A minibinder for DNA polymerase III subunit theta

An arginine stands out on one helix of this target, offering a binder both a charged tip and a long hydrocarbon stem. The protein is DNA polymerase III subunit theta from Enterobacterales, and the binder is a 71-residue chain with two helices. Every structure and change in binding described here is a computer prediction, not an experimental observation.

Target sequence: MPHNLAARSREERDRINVDLAASGVAYKERMNMPVIPHEVEMQQPESQREYFRERLQHYRNASLQFPRGTDPVYFKEEGK

Starting binder: SSSDKKKILKILKELYRIFKTRFEDAKQIYEEALENDDDDDDLDQFLKNLENFREPLEPTQELIEKLEKKS

Predicted structure:
Amino acid sequence: MPHNLAARSREERDRINVDLAASGVAYKERMNMPVIPHEVEMQQPESQREYFRERLQHYRNASLQFPRGTDPVYFKEEGK
Amino acid sequence: SSSDKKKILKILKELYRIFKTRFEDAKQIYEEALENDDDDDDLDQFLKNLENFREPLEPTQELIEKLEKKS
Repeated sequence: MPHNLAARSREERDRINVDLAASGVAYKERMNMPVIPHEVEMQQPESQREYFRERLQHYRNASLQFPRGTDPVYFKEEGK
Repeated sequence: SSSDKKKILKILKELYRIFKTRFEDAKQIYEEALENDDDDDDLDQFLKNLENFREPLEPTQELIEKLEKKS
């Protein structure tokens, strides 16, 4: 019998999955990777969309520590 | 300059660490979903997150290696 007493509940898995989705959106945005944030939000369970938006803002702020994906620093030729 | 390269390397290594950690989190969640016979639609959502964090790992690592090799 599969039982996950040491593992998290389904509700906890869903919350972590929403958090993962939010961080994925924020870092893809920052790195100029294709993403449609509204589409990702609508894929989340309706009861967790406010949580998604909260986490998205959190990760957008955290991602500011990195240069934008369009920054020339990522593409500079350095072979001198 | 050498100083600029070290700063960029620190940034890229932190990004790699973030992507790697989130990839491992997504993998654990996906594996738990499989163990609990979660619905196929729910599994797809977990798999999407796993793929989202797997995709940037190799390009980030390659850029780190390129910059370290040219120092």

Each trial makes replacements in the parent sequence, meaning the best binder so far, and is compared with it. Replacements carry forward only when they improve on that parent.

Q: In trial 1, do Ala26→Gln, Glu35→Asp and Glu55→Arg strengthen or weaken the complex?

A: They are predicted to weaken it greatly. In the parent, Ala26 on the first helix grazes target Leu20, Glu35 has no lasting partner, and Glu55 on the second helix grazes target Lys28. The variant cannot be placed reliably on the target, so there are no new contacts to explain the loss.

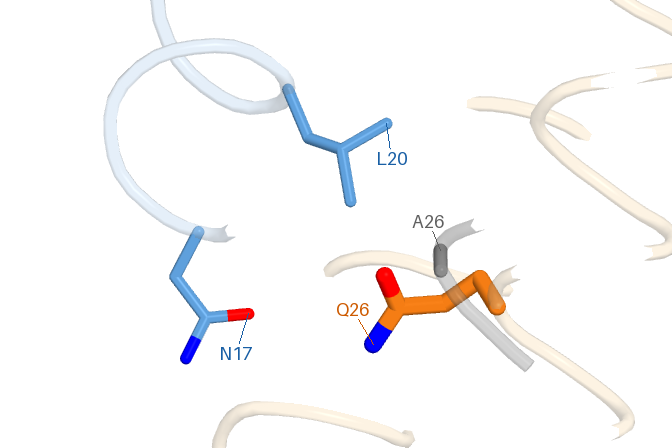
Ala26→Gln near target Asn17 and Leu20, with the old side chain gray, the new one orange and target residues blue. Only one of the repeated predictions is pictured each time, with dashes for its possible hydrogen bonds; the text follows the consensus of the predictions, so the two can differ.

Q: Good or bad for binding in trial 2: Glu32→Leu, Gln45→Met and Phe53→Tyr?

A: Bad, by prediction. Position 32 trades a salt bridge with target Arg8 for contact with target Leu5 and Ala6, and Met45 meets target Pro45. On the second helix, Tyr53 keeps target Leu20 and hydrogen-bonds to Ser23 but leaves Gly24. Binder Asp38 also loses its salt bridge with target Arg13. The new nonpolar contacts apparently fail to repay these losses.

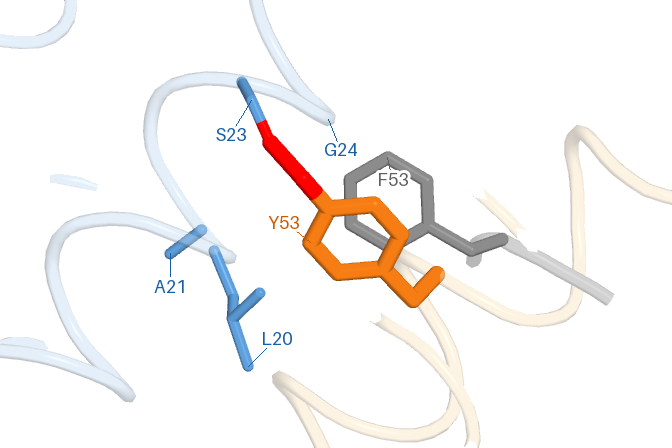
Phe53→Tyr beside target Leu20, Ser23 and Gly24.

Q: Could you tell me whether Phe46→Gln, trial 3, improves affinity?

A: No, predicted affinity drops. The phenylalanine, on the second helix, rests against target Arg13 and Asn17, which glutamine hardly reaches. A broad ring probably covers these polar side chains better than a flexible amide can.

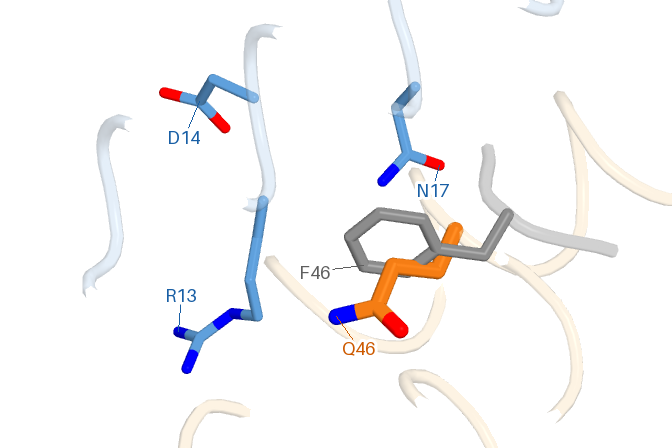
Phe46→Gln beside target Arg13 and Asn17.

Q: Do Leu12→Met, Ala26→Thr and Asn52→Leu strengthen or weaken the complex in trial 4?

A: They do neither in the model. Position 12 moves from target Tyr74 to Phe66, Thr26 settles against target Leu20, and Leu52 reaches target Ala21, Lys28 and Val40. Binder Asp40 gains a salt bridge with target Arg10, while binder Asp42 approaches the like-charged target Asp14. Gains and costs may cancel, and the parent stays.

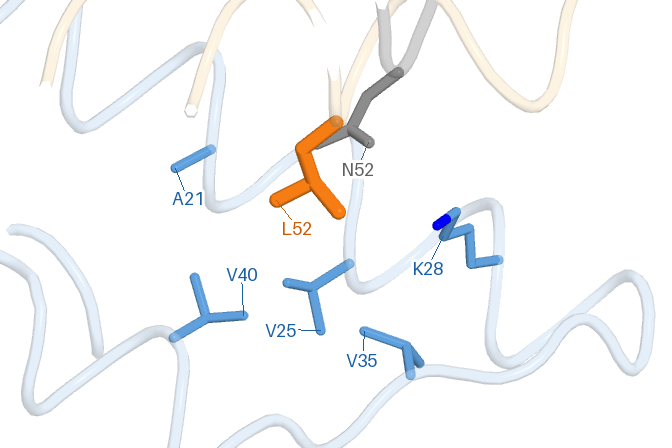
Asn52→Leu among target Ala21, Lys28 and Val40.

Q: Good or bad for binding: Leu15→Arg, in trial 5?

A: Bad, the calculation says. The leucine, on the first helix, lies against target Met31 and Phe66, and arginine keeps only Phe66. Binder Asn49 also loses a hydrogen bond to the backbone of target Asn17. A charge seems poorly suited to this hydrophobic patch.

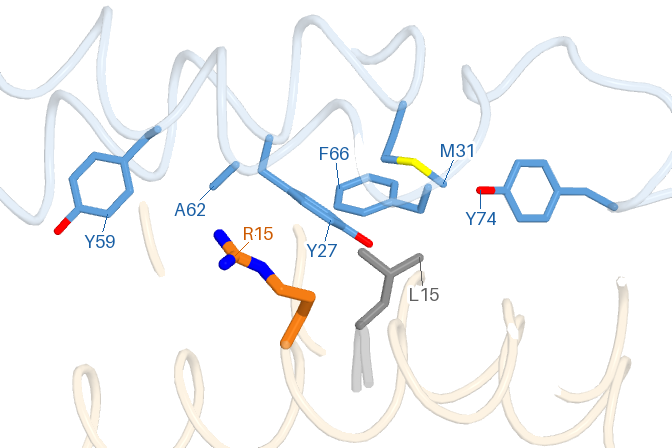
Leu15→Arg near target Tyr27, Met31 and Phe66.

Q: Would you say that Ile29→Asp, trial 6, improves affinity?

A: No, computed affinity falls. The isoleucine, on the first helix, nestles against target Arg8, Arg13 and Ile16. Aspartate only brushes target Leu5 and Arg13, and the binder shifts. Nearby arginines might seem to invite an acid, but this position probably serves to cover their stems and the neighbouring isoleucine.

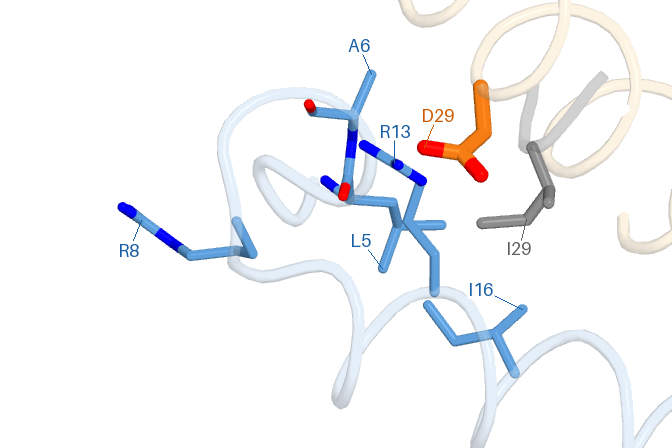
Ile29→Asp near target Arg8, Arg13 and Ile16.

Q: In trial 7, does Arg22→Asn strengthen or weaken the complex?

A: Neither, as modelled. The arginine, on the first helix, forms a salt bridge with target Asp19 and touches Leu20. Asparagine touches both and hydrogen-bonds to target Ser23 and Tyr59 as the binder repositions. These bonds may stand in for the salt bridge, but the parent is retained.

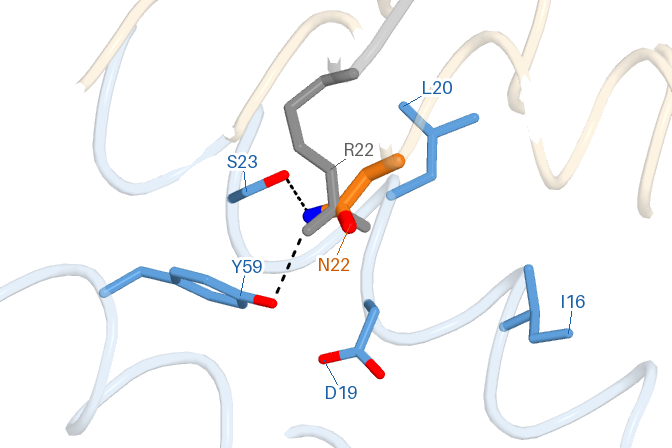
Arg22→Asn among target Asp19, Leu20, Ser23 and Tyr59.

Q: Good or bad for binding in trial 8: Ile8→Val?

A: Very good, by prediction, and this becomes the parent sequence. Early in the first helix, isoleucine contacts target Val73, whereas the smaller valine reaches Pro67 and Tyr74 as well. Binder Leu50 also meets target Leu20. Shedding one carbon may let the helix sit more snugly, outweighing the lost salt bridge from binder Arg22 and the approach of binder Asp42 to target Asp14.

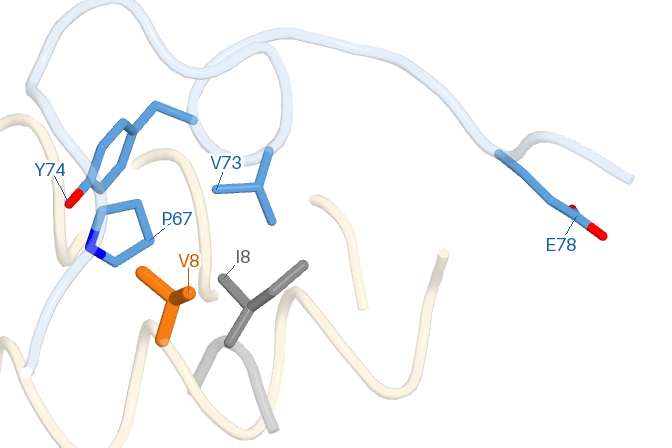
Ile8→Val beside target Pro67, Val73 and Tyr74.

Q: Can you tell me whether Ile29→Ser improves affinity in trial 9?

A: No, predicted affinity drops sharply. Serine scarcely reaches target Arg13 and Ile16, both of which isoleucine covers. Binder Arg22 regains its salt bridge, but binder Leu50 leaves target Leu20. As with aspartate, the likely problem is lost nonpolar bulk.

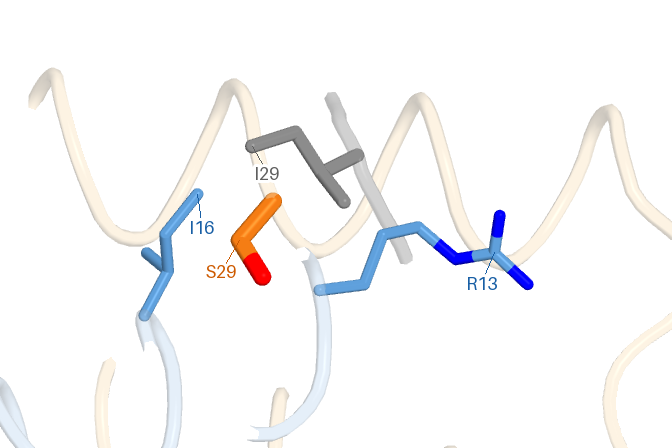
Ile29→Ser beside target Arg13 and Ile16.

Q: Do Leu15→Glu, Asp25→Gln and Leu47→Lys, trial 10, strengthen or weaken the complex?

A: They weaken the modelled complex considerably. Position 15 gives up target Phe66 for a salt bridge with target Arg30. Gln25 gains contact with target Ile16, while position 47 stays clear of the target. A charge at 15 is a plausible culprit, given trial 5, though it is not tested alone here.

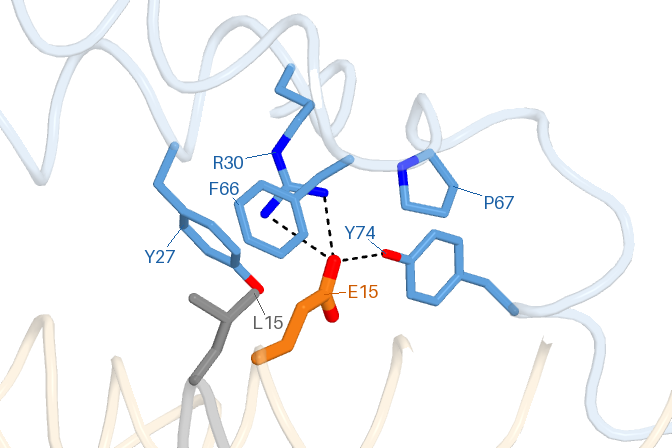
Leu15→Glu near target Arg30 and Phe66.

Q: Good or bad for binding in trial 11: Lys5→Ala, Ile29→Pro and Asn49→Tyr?

A: Very bad, according to the model. In the parent, Lys5 hydrogen-bonds to the backbone of target Lys76, Ile29 covers target Arg13 and Ile16, and Asn49 on the second helix hydrogen-bonds to target Asn17 and Gln44. No dependable arrangement emerges for the variant. Proline may disrupt the first helix and tyrosine may crowd a polar site, but their effects cannot be separated.

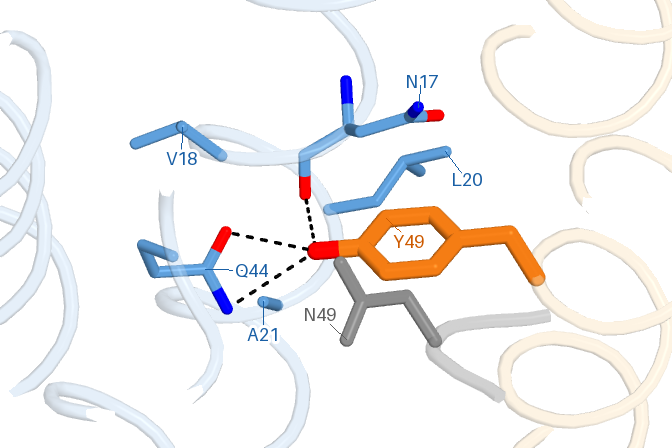
Asn49→Tyr near target Asn17, Ala21 and Gln44.

Q: Please tell me, does Phe53→Leu improve affinity in trial 12?

A: No, a large drop is predicted. Phenylalanine spans target Leu20 and Gly24, while leucine touches only Leu20. Binder Asn52 also loses its backbone hydrogen bond to target Lys28. Glycine leaves an open spot on a helix, which the phenyl ring appears to fill in a way that neither leucine nor the earlier tyrosine reproduces.

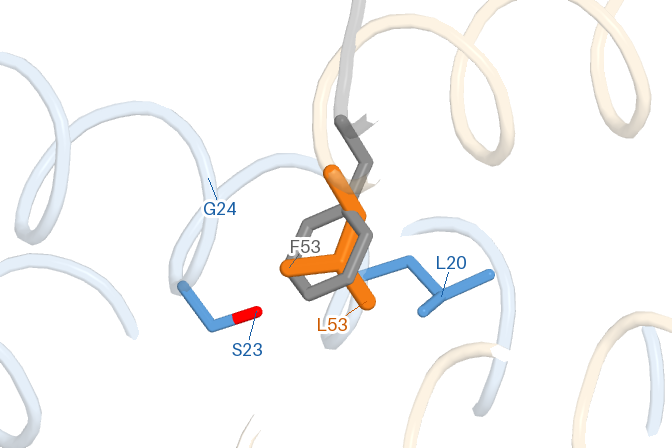
Phe53→Leu beside target Leu20 and Gly24.

Q: In trial 13, do Leu15→Glu, Arg22→His and Asp37→Gly strengthen or weaken the complex?

A: They are expected to weaken it greatly. Glu15 again leaves target Phe66 and pairs with Arg30, now touching Tyr27 too. His22 keeps target Leu20 but lacks the arginine's hydrogen bond to Ser23. Loop position 37 has no regular partner either way. The binder shifts, and the charge at 15 is again only a suspect.

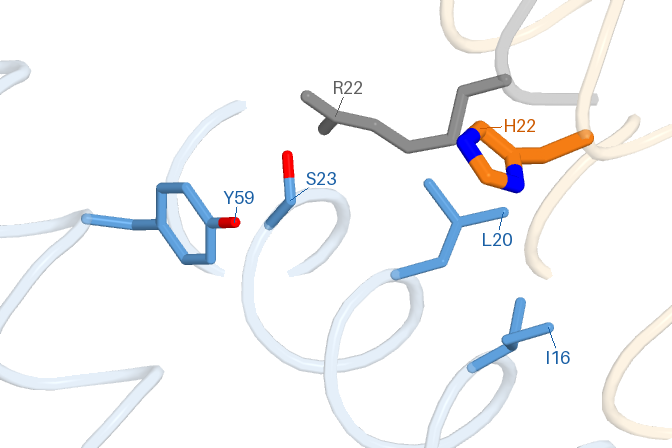
Arg22→His near target Leu20 and Ser23.

Q: Good or bad for binding: Leu12→Gln, Ala26→Ser and Asp42→Leu, in trial 14?

A: Markedly bad, as computed. Gln12 and Ser26 loosen the first helix's contacts with target Tyr74 and Leu20, respectively. On the second helix, Leu42 removes the like-charge pairing with target Asp14 but reduces the salt bridge with target Arg10 to simple contact. The binder moves, and its Val8 leaves target Pro67. Any of these losses could contribute.

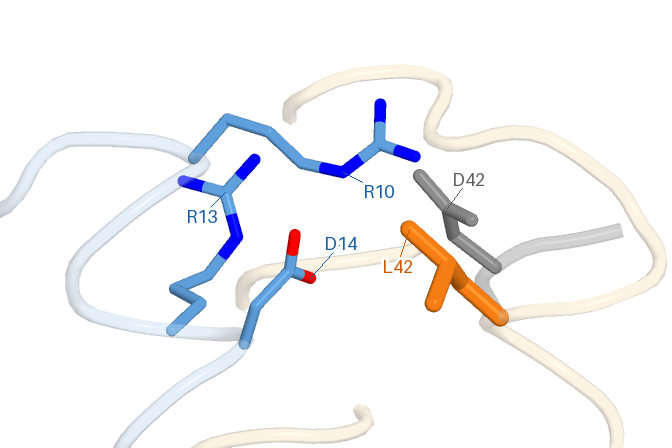
Asp42→Leu near target Arg10, Arg13 and Asp14.

Q: Could you say whether Leu43→Ile, Pro56→Val and Ser71→Gln improve affinity in trial 15?

A: Yes, predicted affinity improves, and all three enter the parent sequence. In the second helix, Pro56 touches target Tyr27, Lys28 and Met33, while valine touches Gly24, Tyr27 and Lys28, and binder Pro59 takes over Met33. Position 43 loses contact with target Arg13, and terminal position 71 remains free. Valine may give a better fit or a more regular helix, but the credit belongs to the set.

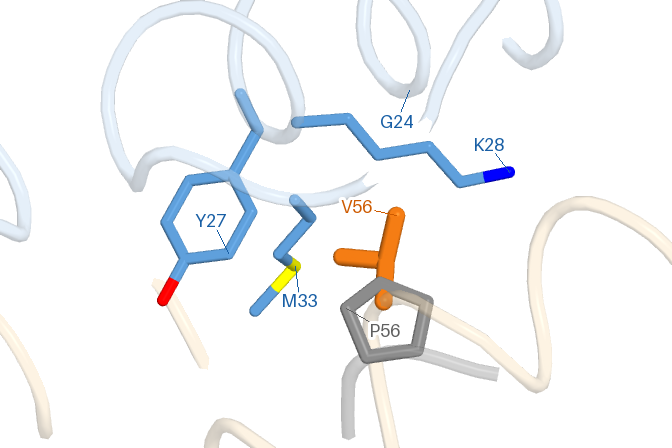
Pro56→Val among target Gly24, Tyr27, Lys28 and Met33.

Q: Do Ile29→Arg, Lys48→Ile and Phe53→Gln strengthen or weaken the complex in trial 16?

A: They weaken it substantially in the prediction. Arg29 only skims target Arg13 and Ile16, Ile48 largely withdraws from target Gln43, and Gln53 keeps target Leu20 but loses Gly24. Binder Asn49 also loses its hydrogen bond to target Gln44. The losses at 29 and 53 echo earlier trials, although neither is isolated here.

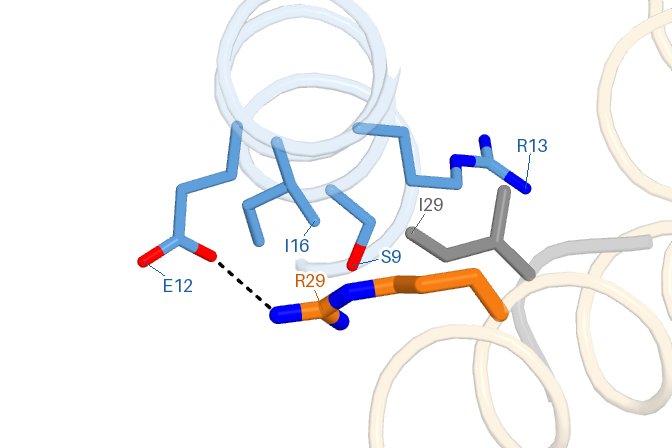
Ile29→Arg beside target Arg13 and Ile16.

The best design overall comes from trial 15 and carries Ile8→Val, Leu43→Ile, Pro56→Val and Ser71→Gln. It is predicted to bind far better than the starting binder, and its interface is modelled with confidence.

Final binder: SSSDKKKVLKILKELYRIFKTRFEDAKQIYEEALENDDDDDDIDQFLKNLENFREVLEPTQELIEKLEKKQ

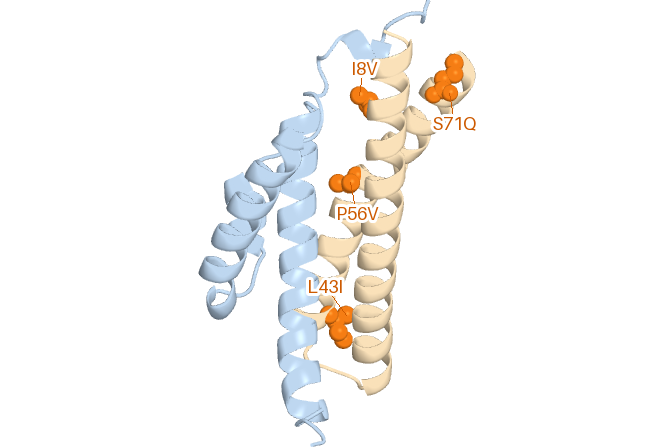
The final complex, with the target pale blue, the binder pale orange and side chains that differ from the start shown as orange spheres.

The predictions favor well-fitted nonpolar side chains along both binder helices. These are a compact valine at 8 against target Pro67, Val73 and Tyr74, leucine at 15 against target Phe66, and isoleucine at 29 over target Arg13 and Ile16. They also favor phenylalanine at 46 against target Arg13 and Asn17, and at 53 across target Leu20 and Gly24. Valine at 56 has support only as part of a group.

Polar contacts accompany this core in the final model: binder Asp38 and Asp42 pair with target Arg13 and Arg10, and binder Asn49 bonds to target Asn17 and Gln44. Position 22 tolerates either arginine or asparagine. The predictions argue against a charge at 15, polar or charged side chains at 29, and giving up phenylalanine at 46 or 53, even where the neighbouring target residues are polar.